# Design notebook: nanobody against Photobacterium FtsZ

Target, cell division protein FtsZ from Photobacterium (possibly one domain of it): MNYHPSITASQVYKSTFTAHSTALSEAVGQTIEVSYSAEQQTQLAYFLRLLKKANNENRWIMFVGYDALIDKSLLKNAGIDINKVLLLKASEHQSKHNLLVKALEMGNCSAVIVAGDIEQFDTPLVNSAAKNGKAMAFVLNKNLTTHLTVH

Binder, starting nanobody, numbered sequentially along the chain: QVQLVESGGGLVQAGGSLTLSCVASGRTSSLSIMGWFRQAPGKEREFVAAIVLVFNVANYADSVKGRFTISRDDAKNTVYLQMNSLKPEETAVYYCAATRRMSPDRSPGAFEYWGQGTQVTVSS

Predicted complex (target, then binder):
Amino acid sequence: MNYHPSITASQVYKSTFTAHSTALSEAVGQTIEVSYSAEQQTQLAYFLRLLKKANNENRWIMFVGYDALIDKSLLKNAGIDINKVLLLKASEHQSKHNLLVKALEMGNCSAVIVAGDIEQFDTPLVNSAAKNGKAMAFVLNKNLTTHLTVH
Amino acid sequence: QVQLVESGGGLVQAGGSLTLSCVASGRTSSLSIMGWFRQAPGKEREFVAAIVLVFNVANYADSVKGRFTISRDDAKNTVYLQMNSLKPEETAVYYCAATRRMSPDRSPGAFEYWGQGTQVTVSS
């Protein structure tokens, strides 16, 4: 019934760093949209900064689906340890949504990234899995992934 | 607990191929990661490849990418390492390793269970 607006990477980053506590825990368990908007450079930059924070943990960074892949040199330049990065392929028997839930809930991924429409992934099941696993869930808007794969 | 038994080692010519097998027995349902390490004479044990079992996702050392393939047979609790285009510097004892921990740590200390090792010798 009630629409719950998605939150963006810039909103998460700004709220995290304006909170005087270690409020990064408030970003955990939320589905974070990364969109290609009028602030496209800002959203990518905030996403990479959040991913760098996830990288500081001794946990995996999981990309679900080839369409979520980000260029390795971009990740390296952002300070991401490529050895912590996994790519999980979707199949006929396991949808991106189900794989996202599974990866989030296990607790051994600090971040899980999927490409697609936020409406498909900002669900109670995904949010619960992110909270249970203490992970950040990122949804890369298809417009953003198109620009990243071109570059 | 978990026991790991490697097989398939041997002597092979440079440029040749060899497939290693690792059979896991015991409480294998608790394993999260299975993989391979190698130790050349006088060197430390180094990571080669691993598979994250629940996701069936492979992870490789840069030195072997494109030439080695790790795979698993779920029904047999078996992990394979297919090694193609072998080089003399890849002469080593190859160890199967496994852990219950779901961790990206690729150091030997992150792995709880080890096989006895199998010798791979690549002649020039």

Every structure and every effect on binding below was computed, taken from how a structure prediction model scored the interface; nothing was measured.

1. Variant P104->W behaved as a compromised binder, by a wide margin in the prediction. P104 is in CDR3, and in the parent sequence, here the starting nanobody, it packed against N58, R59, W60 and K84 of the target. The model could not settle on a bound arrangement for W104, so there were no new contacts to compare. Tryptophan is far larger than proline, and a likely reason is that it does not fit the space proline filled. The parent sequence was kept.

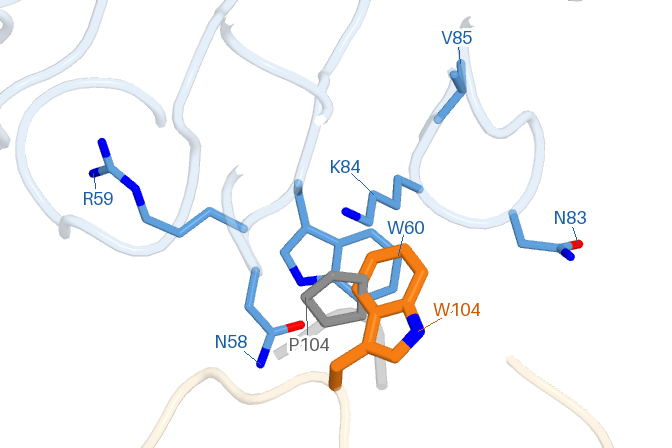
Close-up of P104->W with target residues N58, R59, W60, N83, K84 and V85; the old side chain is gray, the new one orange and the target blue. These views use one predicted model apiece and draw its polar contacts as dashes; the text follows the consensus of the predictions, so the two can differ.

2. So here's the deal with the M102->I, P104->A, R106->Y variant: it was predicted to bind the target much worse. All three positions are in CDR3. In the parent sequence M102 packed on target W60 and N108, P104 covered N58, R59, W60 and K84, and R106 both packed on N83 and hydrogen-bonded to it. None of the replacements could be placed reliably. Alanine is smaller than proline and would probably cover less of the target surface, but the edits came together and the loss cannot be assigned to any one of them. The parent sequence was unchanged.

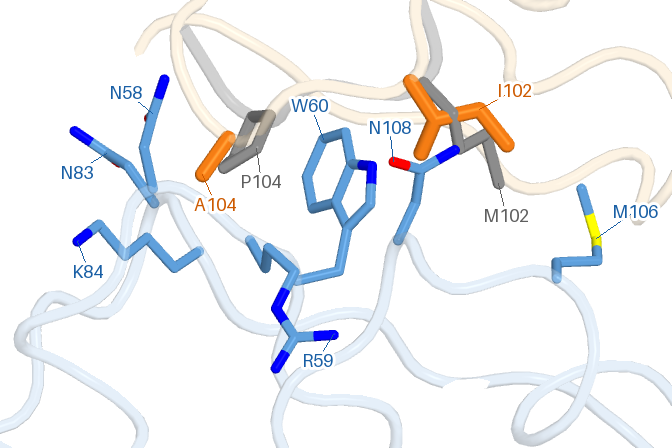
Close-up of M102->I and P104->A, with the variant laid onto the earlier design's pose, near target residues N58, R59, W60, N83, K84, M106 and N108.

3. Change: S103->M and R106->T. Effect on the binder's predicted hold on the target: much looser. In the parent sequence these CDR3 residues each made a polar contact, S103 a hydrogen bond to target N58 and R106 a hydrogen bond to target N83. The variant gave no dependable bound model. Methionine cannot replace serine's side-chain hydroxyl, which may have mattered beside N58, though the R106 edit could equally be responsible. Neither edit was carried forward.

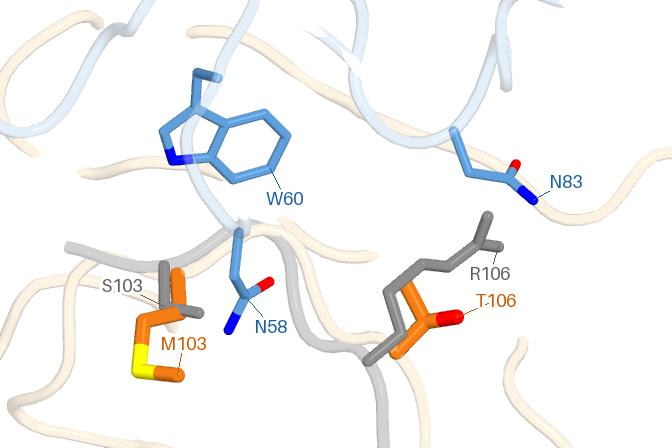
Close-up of S103->M and R106->T with target residues N58, W60 and N83.

4. For the F55->L, R106->K variant, the predicted binding affinity declined sharply. F55, in CDR2, packed on M62, L88, K102, A103 and M106 of the target, while R106 in CDR3 contacted N83. Contacts for L55 and K106 could not be read with any confidence. Lysine keeps arginine's positive charge, whereas leucine gives up the aromatic ring, so the loss of the ring is a plausible cause. The pairing leaves that unproven. The parent sequence stood.

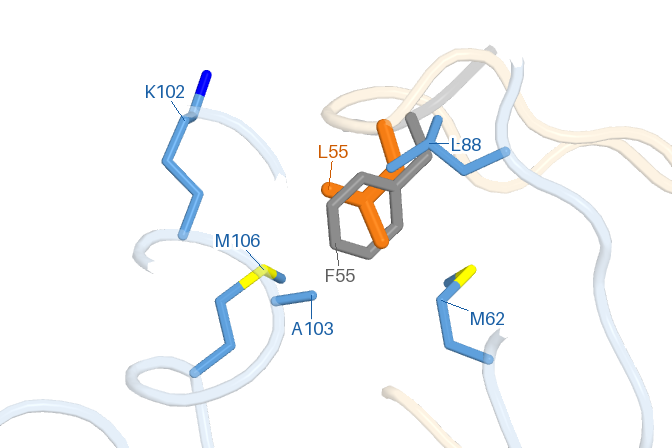
Close-up of F55->L with target residues M62, L88, K102, A103 and M106.

5. Once I33->V was made, the predicted interaction with the target was undermined, plainly but less severely than in the designs above. I33 is in CDR1, and in the parent sequence it made only slight contact with target W60. V33 had no trustworthy placement. Valine is slightly smaller than isoleucine and may reach W60 less well, but so light a contact does not fully explain the drop. I33 was retained.

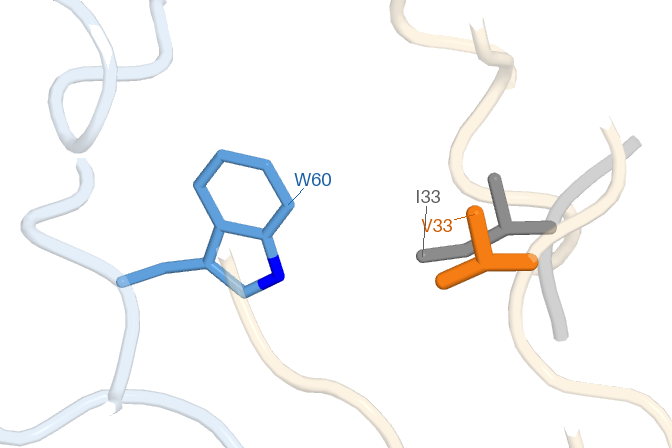
Close-up of I33->V with target residue W60.

6. Variant M102->F, S103->N, P104->S behaved as a compromised binder, with a large predicted loss. These neighbors in CDR3 had met the target through packing of M102 on W60 and N108, a hydrogen bond from S103 to N58, and packing of P104 on N58, R59, W60 and K84. The modelled complex was too uncertain to show what replaced them. Serine is smaller and more polar than proline, which may suit the side of W60 poorly, but three simultaneous edits hide the separate effects. The parent sequence stayed in place.

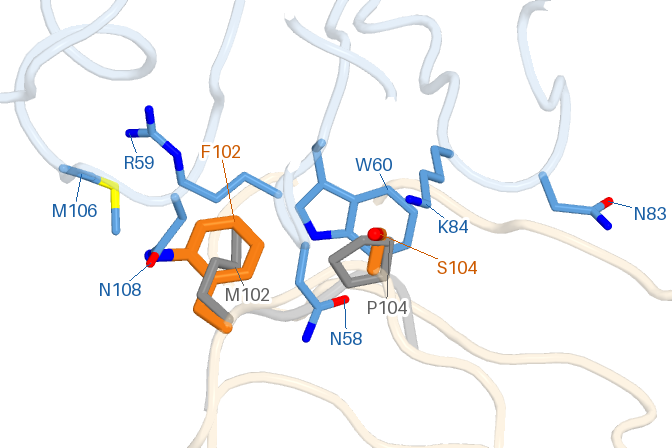
Close-up of P104->S and M102->F with target residues N58, R59, W60, N83, K84, M106 and N108.

7. So here's the deal with the V57->A, S103->T, R106->L variant: it was predicted to bind the target better, a plain gain. In CDR2, A57 still packed on target L86 and L88. In CDR3, T103 packed on N58 where S103 had hydrogen-bonded to it, and L106 left N83 for W60. Elsewhere, I33 now packed on W60, F55 reached N108, and the backbone of A58 hydrogen-bonded to the backbone of L87. Leucine against tryptophan is a favorable nonpolar pairing and may have helped, but no single edit can be credited. All three entered the parent sequence.

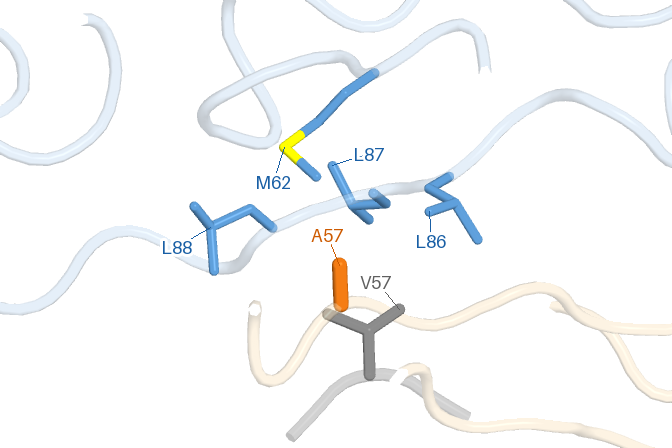
Close-up of V57->A with target residues M62, L86, L87 and L88.

8. Change: N56->F and N59->W. Effect on the binder's predicted hold on the target: much looser. Both residues are in CDR2. N56 only grazed target L87 and L88, while the side chain of N59 hydrogen-bonded to the backbone of I82 and V85. The model offered no reliable pose for the variant. Replacing N59's small polar side chain with a bulky aromatic one probably disturbed those bonds, although F56 may have contributed. The parent sequence kept both asparagines.

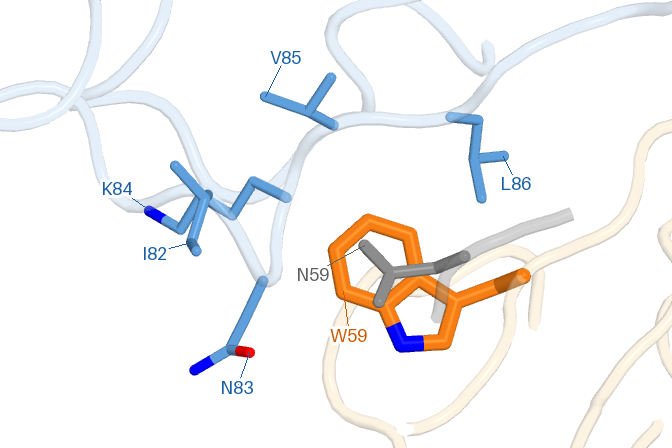
Close-up of N59->W with target residues I82, N83, K84, V85 and L86.

9. For the A57->V, T103->S, L106->Y variant, the predicted binding affinity declined, a plain loss. V57 packed on L86, L87 and L88 of the target, more broadly than A57 had, and Y106 stayed on W60. S103, however, only brushed N58 and W60. F55 lost N108 and C109, and the backbone bond between A58 and target L87 disappeared. Broader contact at position 57 evidently did not make up for the rest; the bulkier valine may have shifted the neighboring backbone, but the combined edits do not show this. A57, T103 and L106 were kept.

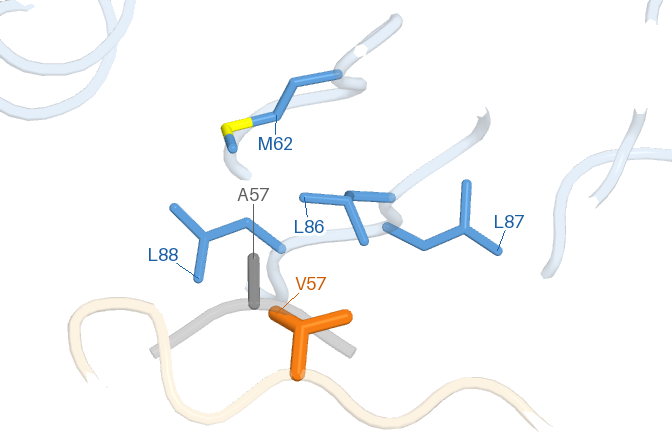
Close-up of A57->V with target residues M62, L86, L87 and L88.

10. Once A57->V, R101->N and T103->P were made, the predicted interaction with the target was severely undermined. In the parent sequence A57 packed on target L86 and L88, T103 packed on N58, and R101 had no lasting contact with the target. No pose was firm enough to describe the replacements. Proline is rigid and could have reshaped CDR3, which is only a possibility with three edits in play. The parent sequence went on unaltered.

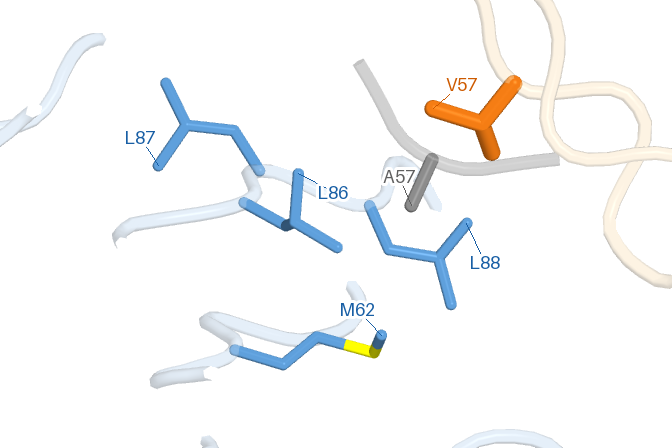
Close-up of A57->V with target residues M62, L86, L87 and L88.

11. Variant N56->Y, L106->W behaved as a compromised binder, a plain loss in the prediction. W106 actually gained contact: it packed on target W60, N83 and L86, and its side chain hydrogen-bonded to the backbone of N83. Y56 found no stable partner. Meanwhile F55 lost N108, N59 lost its bond to the backbone of I82, and the backbone pairing of A58 with L87 was gone. The larger side chains may have displaced CDR2, trading several good contacts for one; which edit did so is unknown. Neither was adopted.

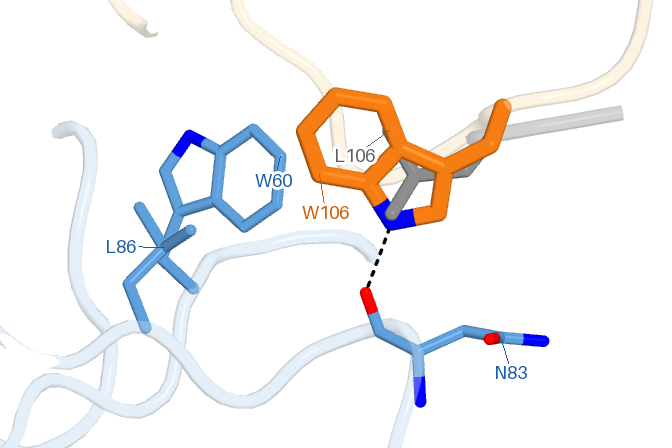
Close-up of L106->W with target residues W60, N83 and L86.

12. So here's the deal with the A58->T variant: it was predicted to bind the target better, again a plain gain. Position 58 is in CDR2, where its backbone hydrogen-bonded to the backbone of target L87, and T58 kept that same bond. The listed contacts therefore do not explain the improvement. Since this was the only edit, the predicted gain does belong to it. T58 joined the parent sequence.

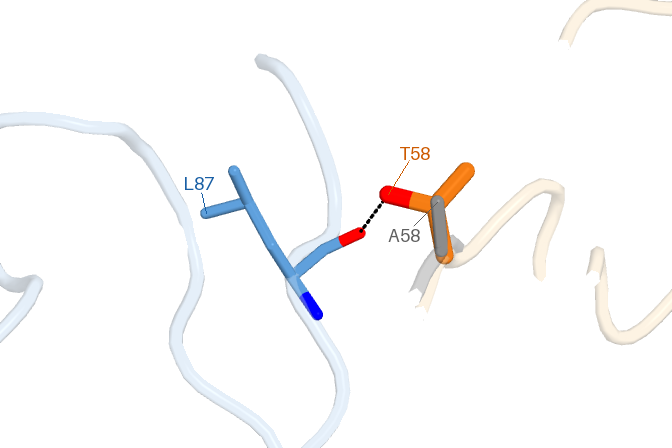
Close-up of A58->T with target residue L87.

13. Change: L106->M. Effect on the binder's predicted hold on the target: much looser. M106 of the binder still packed on target W60, as L106 had in CDR3, and N59 even gained a side-chain hydrogen bond to the backbone of N83. Both side chains are nonpolar and similar in size, so the contacts give no reason for so large a drop. As a single edit, it does show that the prediction is sensitive to the exact side chain here. L106 remained.

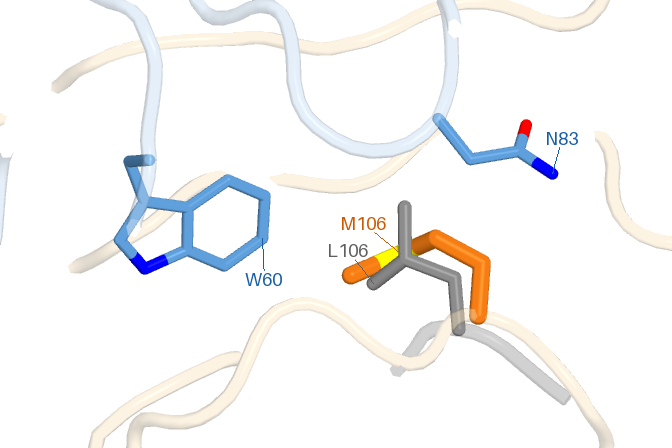
Close-up of L106->M with target residues W60 and N83.

14. For the N59->Y, T103->Y variant, the predicted binding affinity declined sharply. N59 in CDR2 had bonded through its side chain to the backbone of target I82 and V85, and T103 in CDR3 had packed on N58. The variant's placement was too doubtful to give contacts for either tyrosine. Both new side chains are much bulkier than the ones they replaced, and crowding is a reasonable guess, at one site or both. The parent sequence was left alone.

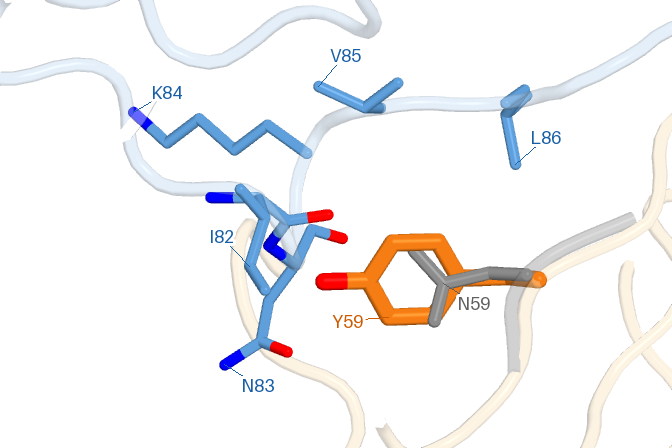
Close-up of N59->Y, with the variant laid onto the earlier design's pose, near target residues I82, N83, K84, V85 and L86.

15. Once V54->P and N56->D were made, the predicted interaction with the target was strengthened, a plain gain. Both edits are in CDR2. V54 had hydrogen-bonded through its backbone to target K102; P54 instead packed on M106, a nonpolar match that may have helped. D56 only skimmed L88. Next door, F55 gained L88 and K102 while giving up M62, N108 and C109. The two edits were not separated, so the credit is shared. Both were carried forward.

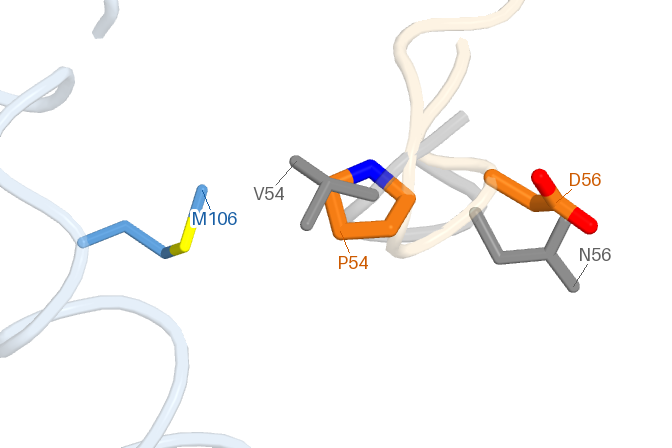
Close-up of V54->P and N56->D with target residue M106.

16. Variant V52->I, F55->I, L106->D behaved as a compromised binder, with a large predicted loss. In the parent sequence V52 packed on target W60 and L86, F55 on L88, K102, A103 and M106, and L106 on W60. The replacements had no settled position in the model. Putting charged aspartate where leucine had met W60 is an obvious suspect, and F55 also lost its ring, but the edits cannot be told apart. None was kept.

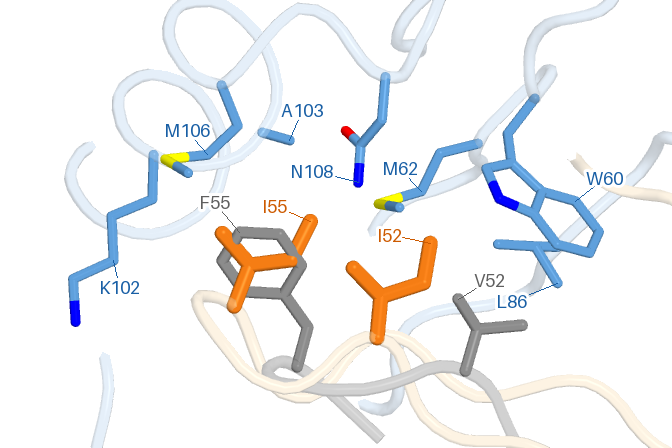
Close-up of F55->I and V52->I with target residues W60, M62, L86, K102, A103, M106 and N108.

The best design overall was the one from paragraph 15, carrying V54->P, N56->D, V57->A, A58->T, S103->T and R106->L. It was predicted to bind far better than the starting nanobody.

Final binder: QVQLVESGGGLVQAGGSLTLSCVASGRTSSLSIMGWFRQAPGKEREFVAAIVLPFDATNYADSVKGRFTISRDDAKNTVYLQMNSLKPEETAVYYCAATRRMTPDLSPGAFEYWGQGTQVTVSS

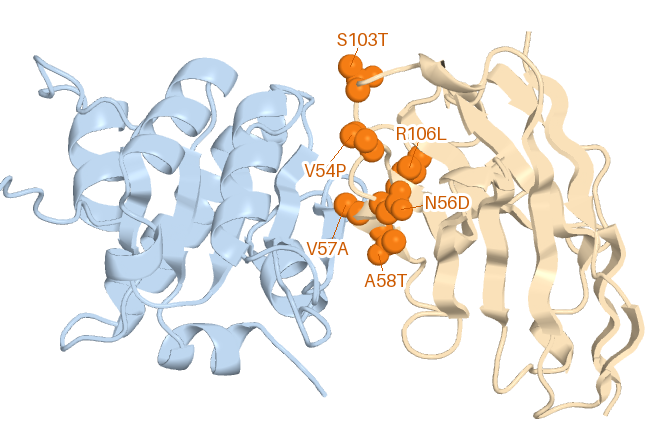
The whole final complex, target pale blue and binder pale orange, with side chains that differ from the start as orange spheres.

What this target wants from a binder, as the predictions favor it, is a mostly nonpolar CDR2 set against L86, L88 and M106, with CDR3 closing over N58 and W60. In CDR2, they favor V52, F55 and compact A57 for packing, although every alternative there was tested alongside other edits. P54 with D56 is favored as a pair. T58 is supported on its own, for reasons the contacts do not reveal. N59 should stay small and polar to reach the backbone of I82 and V85; both aromatic replacements failed, each in a pair.

Around W60, the single edits favor I33 over valine, P104 over tryptophan, and L106 over methionine. Tyrosine, tryptophan and aspartate at 106 also did poorly, but in combinations. At 103, threonine packing on N58 came with a gain, while the other residues tried came with losses, never in isolation. Changes to M102 fared badly too, only in groups.

Near the target's K72 and K76, the final model has D62 forming salt bridges, which argues for keeping that negative charge. K65 sits close to K72 with the same charge; replacing it is a reasonable idea that was not tested. What to avoid is bulk at 59 or 104, charge against W60, and judging an edit by added contact alone, since W106 gained contacts in a design that was predicted to bind worse.